A tyrosine on a helix of the target lies in the middle of this binding site, with small hydrophobic residues and aspartates around it and a tryptophan off to one side. The target is Dps, a ferritin-like ferroxidase and non-specific DNA-binding protein, and its partner is a helical minibinder of 84 residues. Every structure and binding outcome described here is computed rather than measured.

Target sequence: MATKQITIPAAQGDLARPSGVAQYLTPVVHDLVALAVNAKQAHWHVRGTNFVGVHEFLDEVVAHAQDASDEVAERIVALGLPVDARIATVADRTTTPVLSDGFQQSNVTIREMVAQLDAAIVTVYAAVDGLDSVDPVSQDIVIALAQQLDKDRWFLASHIAE

Starting binder sequence: SEEELRRELTEHAFAVVKYFAKNRGVEVSEERLRELAEEIADLVLRAAKYPEERERLKREVVEEYGITAKLFELLVAYAEMAMQ

Co-folded model of the target and the binder:
């Protein structure tokens, strides 16, 4: 019986090419940019019980989302492709829900920001799934991102919530 | 409390399961999606509590519910963190 020979497959088709990888990473950039904007908006407008905890933590969410969007966008550019994250594009493409306008009590802010995080997390989980066996380097980036977003979700939903 | 953790994990799993049902073209009622999320959350909690059963539970979730092994591992990591 012949031993099955392991052959390194040639990169073929759109999903194995840089453009295929960007198909998964670009929506992540859009949701992270939107998440940062929305977390900052919520940070400014939260009121009431647990104000200091929510106010301060939302600024950490902003920083995490900004850093991650930069890392993911730079991965796309390193693969030789542009990423369009201009304000109008992000507003059109993000899956994050519309955030309430104006001042909100902390319990409402927490609920809405968990929904923001969940939208981004779903997009990131889709990238983890789609990049499996396609680009391990990009997959490692979005796995680490998933863990950071899950931690932010947990902290907001259970640790800060009353 | 473990009840609060189960509730949080179920909501997290629901968001994920709803996405995968939509992405794979499976028409499923919201009630059925919540049942699936509850079932997955119970398996994830068990895997977090009993690491020695994790590989068996991971295989069950992949085979019975169609989510990928890496997504199961992410959900277990969430549960492990929340148990601290």

At the start, binder helices 1 and 4 face the target. The binder's His12, Val16, Leu71 and Leu74 surround target Tyr125, while its Tyr78, Met81 and Ala82 meet target Trp154. Each variant is made from and ranked against the working design, meaning the best so far. All changes are in the binder.

## Design 1

Is the variant with Glu8Gln, Leu71Ile and Leu74Tyr a weaker or stronger partner for the target?

Much weaker, the prediction suggests. Binder Glu8 originally forms a salt bridge with target Arg153, and both leucines rest on target Tyr125 and Val128. The variant cannot be placed reliably on the target. Lost charge or crowding by the new tyrosine could be responsible, but the changes cannot be separated.

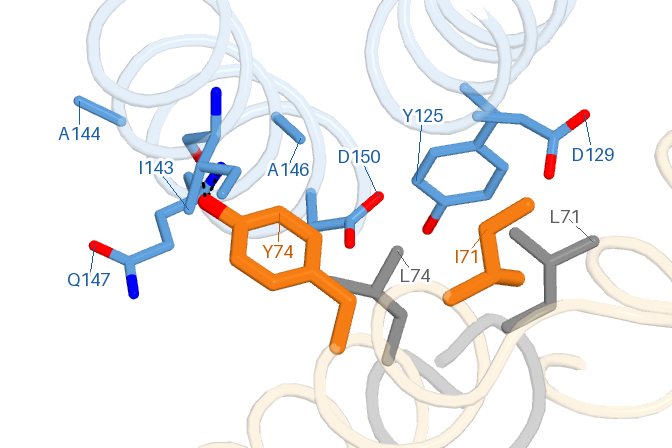
Leu74Tyr and Leu71Ile near target Tyr125, Ile143 and Ala146, with old side chains gray, new ones orange and target residues blue. Only one of the repeated predictions is pictured each time, with dashes for its possible hydrogen bonds; the discussion ignores those that don't recur across predictions.

## Design 2

Is binding better after Glu11Asp and Lys70Arg, or not?

No, it is predicted to be worse. Binder Glu11 only grazes target Arg153, whereas binder Lys70 pairs with target Asp132, hydrogen-bonds to Gln139 and leans on Ile143. Both changes keep their charge, so reach or shape may matter, though there is no dependable bound structure to show how.

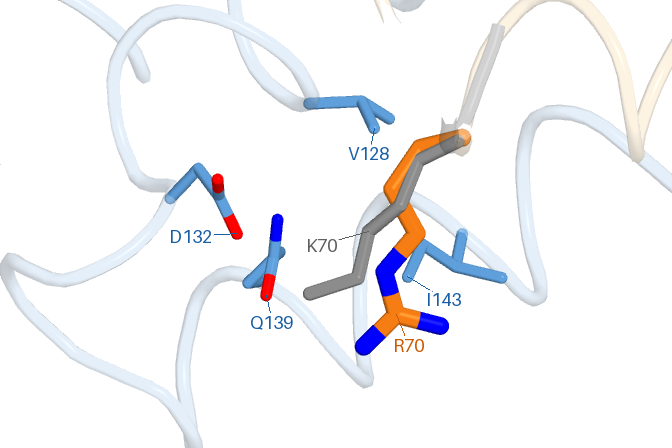
Lys70Arg, overlaid on the earlier pose, beside target Asp132, Gln139 and Ile143.

## Design 3

What do Asp42Glu, Thr68Pro and Lys70Ser do to affinity?

Predicted affinity falls sharply. Binder Asp42 has no lasting target contact, and loop residue Thr68 just brushes target Asp129. Serine cannot reproduce the lysine's salt bridge to target Asp132, and proline may distort the loop. Both explanations are inferences, since the variant's placement is uncertain.

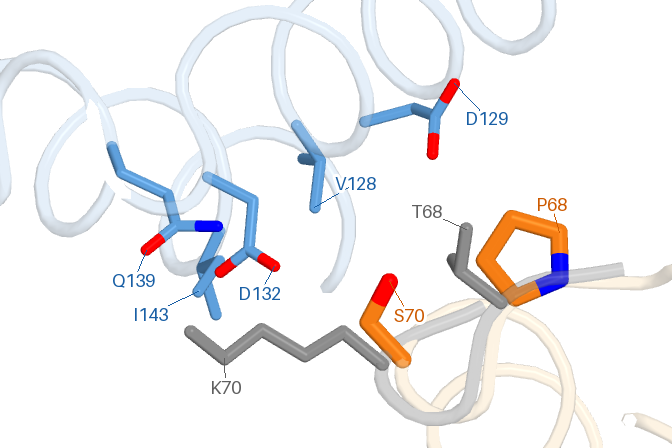
Lys70Ser and Thr68Pro, overlaid on the earlier pose, near target Asp129, Asp132 and Gln139.

## Design 4

Is binding preserved with Glu8Asp, Phe20Tyr and Met81Gln?

No, modelled binding is reduced. The original residues meet target Arg153, Asp129, and Lys151 with Trp154, respectively. A shorter acid might reach the arginine less well, and polar glutamine might suit the tryptophan less, but no trustworthy complex emerges to settle it.

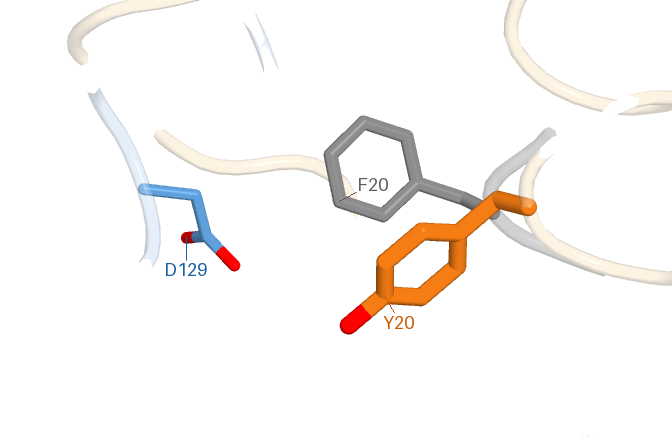
Phe20Tyr, overlaid on the earlier pose, next to target Asp129.

## Design 5

Do Ala15Leu, Lys18Leu and Tyr78Phe make a weaker or stronger partner?

A far stronger one, by prediction, and this becomes the working design. Binder Ala15 hardly reaches target Val122, but leucine spreads across Asp118, Ile121, Val122 and Tyr125. Binder position 18 makes no steady contact before or after. Binder Phe78 stays against target Asp150 and Trp154, giving up the tyrosine's hydrogen bond to Arg153.

Covering the largely hydrophobic patch opposite position 15 plausibly outweighs the polar contacts lost, although no change is tested alone.

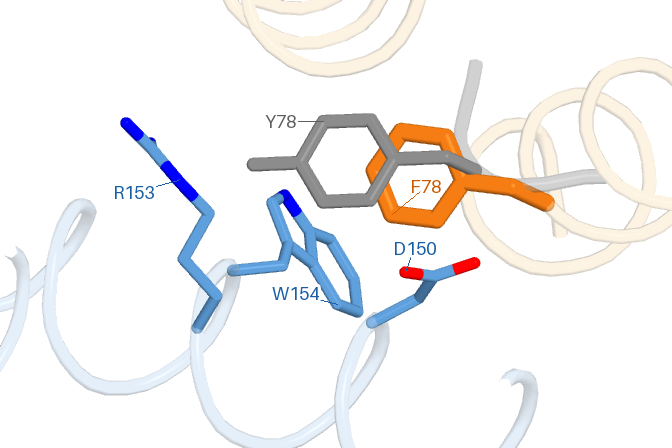
Tyr78Phe with target Asp150, Arg153 and Trp154.

## Design 6

Is binding better after Val16Trp?

No, it is computed to be far worse. Tryptophan touches target Tyr125 as valine does, but neighbouring binder Leu15 loses its hold on target Ile121 and Tyr125. The large ring seems to keep that leucine from settling in.

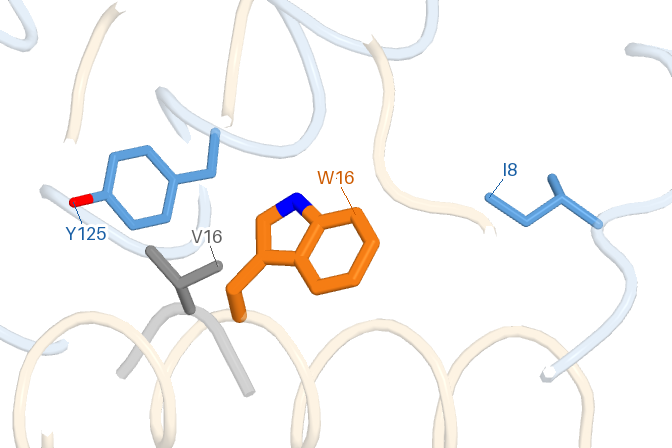
Val16Trp with target Ile8 and Tyr125.

## Design 7

How does Tyr19Ala affect affinity?

Predicted affinity increases, and the change is carried forward. The binder's tyrosine lies on target Ala126 and Asp129, hydrogen-bonding to the latter. Alanine instead nestles against target Val122, Tyr125 and Ala126. Binder Leu18 now reaches target Val122, and binder Asn23 bonds to the backbone of target Ala126. A small side chain probably lets the helices fit more closely.

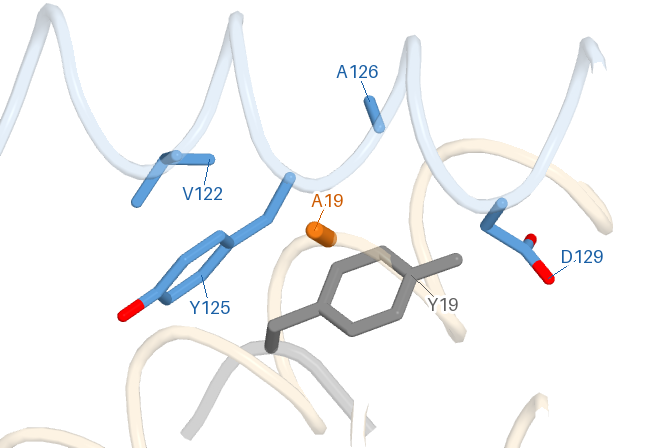
Tyr19Ala with target Val122, Tyr125, Ala126 and Asp129.

## Design 8

Is binding preserved in the Ala19Ile, Glu39Leu and Met81Ile variant?

No, it is greatly reduced in the model. Binder position 19 trades target Val122 for Asp129, the binder shifts, and its His12 loses a hydrogen bond to target Tyr125. Position 39 stays out of contact and position 81 keeps its partners, so branched bulk at 19 is the likeliest cause, though unproven.

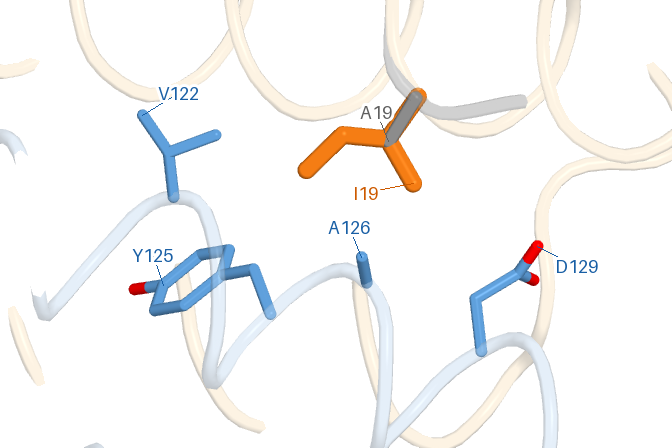
Ala19Ile near target Val122, Tyr125 and Asp129, with the old binder overlaid on the new pose.

## Design 9

Is the Asn23Ser and Thr68Tyr variant a weaker or stronger partner?

Weaker, it appears from the prediction. Serine loses the asparagine's hydrogen bonds to target Asp129 and the Ala126 backbone. The new tyrosine keeps the threonine's bond to Asp129 and lies across target Tyr125 and Ala126, but the binder docks differently. The new packing apparently fails to repay what is lost.

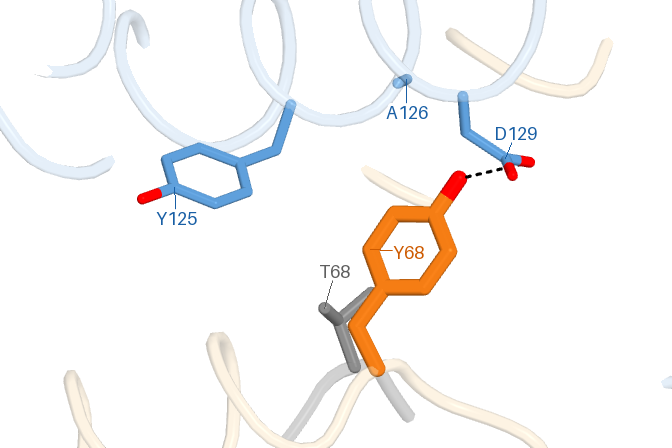
Thr68Tyr near target Tyr125, Ala126 and Asp129, with the old binder overlaid on the new pose.

## Design 10

Is binding better after Phe78Lys, or not?

No, predicted binding is much worse. Phenylalanine rests against target Trp154, which lysine scarcely touches. The binder shifts, and its Met81 lets go of target Lys151 and Trp154. A flexible, charged chain seems a poor substitute for a nonpolar ring beside the tryptophan.

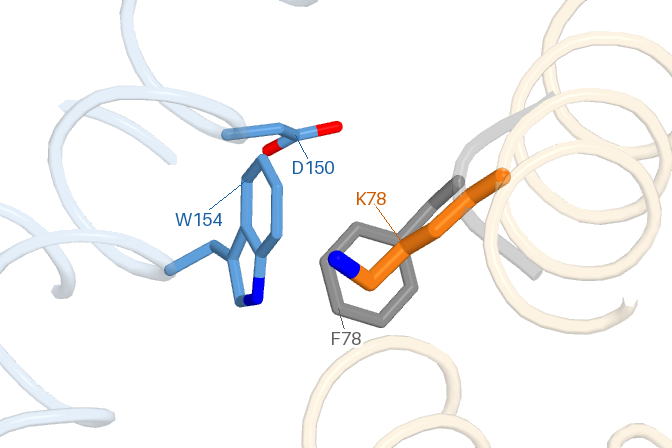
Phe78Lys with target Asp150 and Trp154.

## Design 11

What effect do Glu11Asp and Phe20Val have on affinity?

Computed affinity rises, and both changes join the working design. Marginal contacts become steady ones: binder Asp11 forms a salt bridge with target Arg153, and binder Val20 sits against target Asp129. Smaller side chains may fit better at both places. Glu11Asp also appears in the lower-ranked design 2, so any benefit from it may depend on its company.

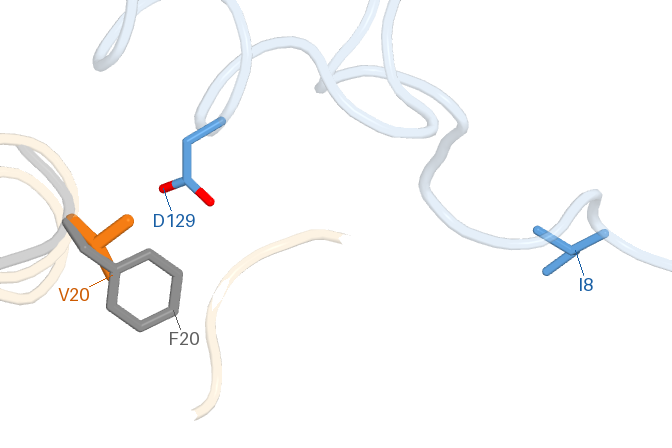
Phe20Val with target Ile8 and Asp129.

## Design 12

Does the Leu74Phe variant preserve binding?

No, expected binding drops steeply. Leucine fits among target Val128, Ile143, Ala146 and Gln147. Phenylalanine exchanges Val128 and Ile143 for Tyr125 and Asp150, while binder helix 1 picks up contacts near the target's N-terminus. This hollow seems to need leucine's shape as well as its hydrophobicity.

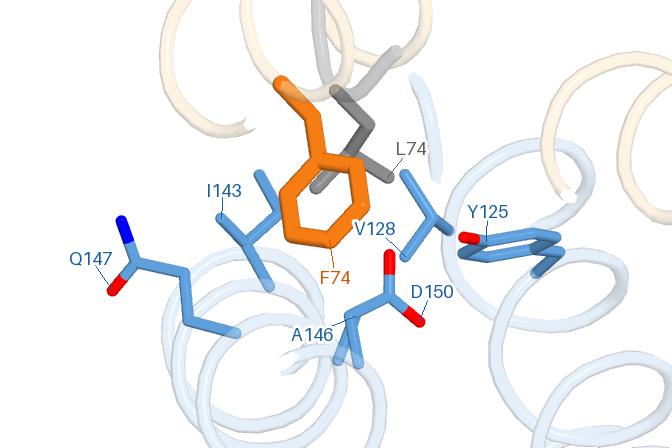
Leu74Phe among target Tyr125, Val128, Ile143, Ala146 and Asp150.

## Design 13

With His12Arg, Val16Ile and Ala82Leu, is the binder a weaker or stronger partner?

Far weaker, according to the model. Binder His12 hydrogen-bonds to target Tyr125 and Asp150. Arginine pairs with Asp150 but brings positive charge close to target Arg153, whose salt bridge to binder Asp11 disappears. Binder Ile16 still meets Tyr125, while Leu82 loses the alanine's contact with target Trp154. Repulsion is one plausible contributor.

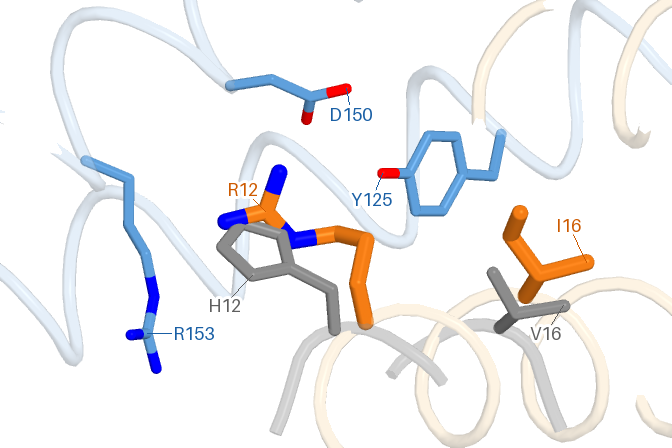
His12Arg and Val16Ile with target Tyr125, Asp150 and Arg153.

## Design 14

Is binding better after Asn23Phe, Arg24Asn and Leu71Val?

No, it is predicted to be much worse. Phenylalanine cannot make the asparagine's hydrogen bonds to target Ala126 and Asp129, and the salt bridge from binder Arg24 to Asp129 goes too. Valine keeps the leucine's partners, but binder Leu15 slips off target Ile121 and Tyr125. Stripping the polar anchors may loosen helix 1.

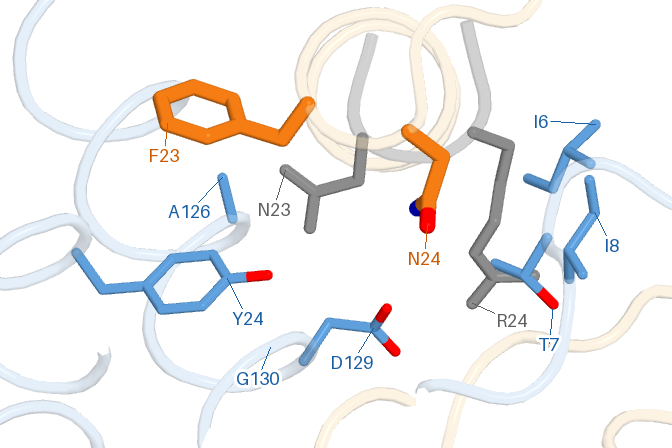
Asn23Phe and Arg24Asn with target Ile8, Tyr24, Ala126 and Asp129.

## Design 15

How does affinity respond to Ala19Leu, Thr68Tyr and Phe78Arg?

Modelled affinity decreases greatly. Binder Leu19 retains only target Val122, while Tyr68 keeps the threonine's partners. Binder Arg78 pairs with target Asp150 but leaves Trp154 and approaches the like-charged Arg153. The binder shifts, and its His12 parts from Asp150. This fits a preference for a small residue at 19 and a ring at 78, without isolating either.

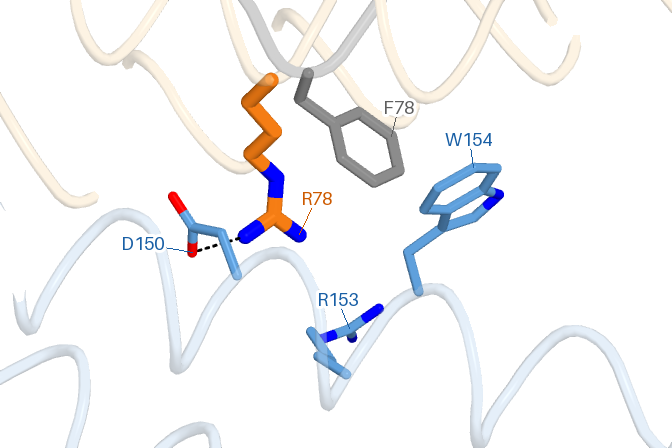
Phe78Arg with target Asp150, Arg153 and Trp154.

## Design 16

Is binding preserved with Met81His?

Yes, essentially preserved in the prediction, and the working design keeps methionine. Histidine still lies against target Trp154 but no longer meets Lys151, which suggests that the lysine contact is dispensable here.

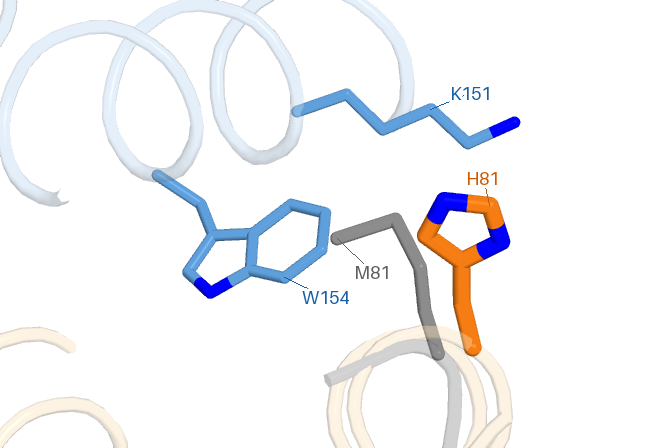
Met81His with target Lys151 and Trp154.

## Design 17

Is the Tyr50Asn variant a weaker or stronger partner?

Apparently neither, as computed, so the change is not kept. This binder loop position has no lasting target contact with either side chain, which probably explains the indifference.

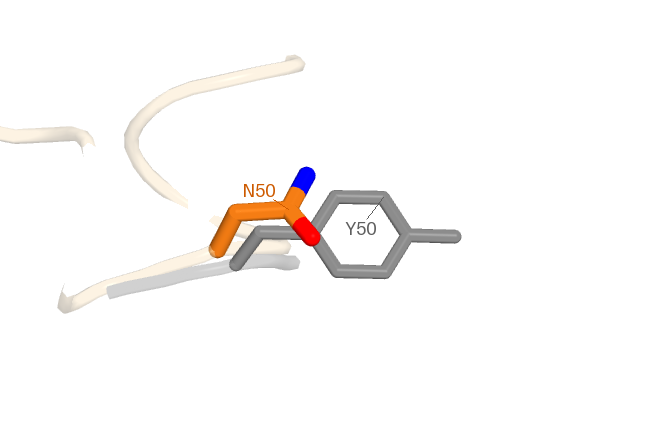
Tyr50Asn, with no target residue near enough to be drawn.

## Design 18

Is binding better after Lys70Arg and Ala82Tyr, or not?

No, it is expected to be worse. Arginine keeps the contact with target Ile143 and adds a salt bridge to Asp140, and tyrosine meets target Trp154 as alanine does. Elsewhere, binder Asp11 loses target Arg153, and binder Asn23 loses its bond to the target's Ala126 backbone. Those distant losses may outweigh the new pairing.

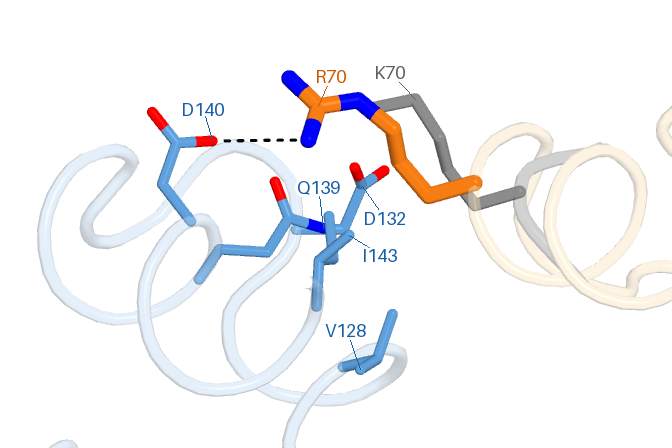
Lys70Arg with target Asp132, Gln139, Asp140 and Ile143.

## What does this target want from a binder?

Design 11 is the best overall, with a confidently modelled interface and far better predicted binding than the start. It carries Glu11Asp, Ala15Leu, Lys18Leu, Tyr19Ala, Phe20Val and Tyr78Phe.

Final binder sequence: SEEELRRELTDHAFLVVLAVAKNRGVEVSEERLRELAEEIADLVLRAAKYPEERERLKREVVEEYGITAKLFELLVAFAEMAMQ

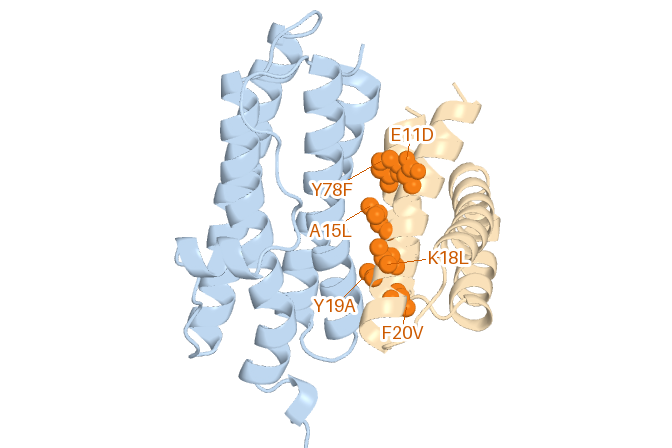
The whole final complex, with the target pale blue, the binder pale orange and side chains that differ from the start as orange spheres.

The predictions favor a closely fitted nonpolar face around target Tyr125. On binder helix 1, that means leucine at 15 and 18, valine at 16 and 20, and a small alanine at 19. On helix 4, they favor leucine at 71 and 74 against target Val128, and phenylalanine at 78 beside target Trp154, supported by methionine or histidine at 81 and alanine at 82.

Polar contacts frame this face. Binder Glu8 and Asp11 pair with target Arg153, binder His12 bonds to target Tyr125 and Asp150, and binder Asn23 and Arg24 hold target Asp129.

The clearest things to avoid, each compared alone, are large rings at binder positions 16, 19 and 74, and lysine at 78. More tentatively, since these changes come in groups, the predictions disfavor arginine near target Arg153, replacing binder Lys70, and removing the polar contacts of binder positions 23 and 24.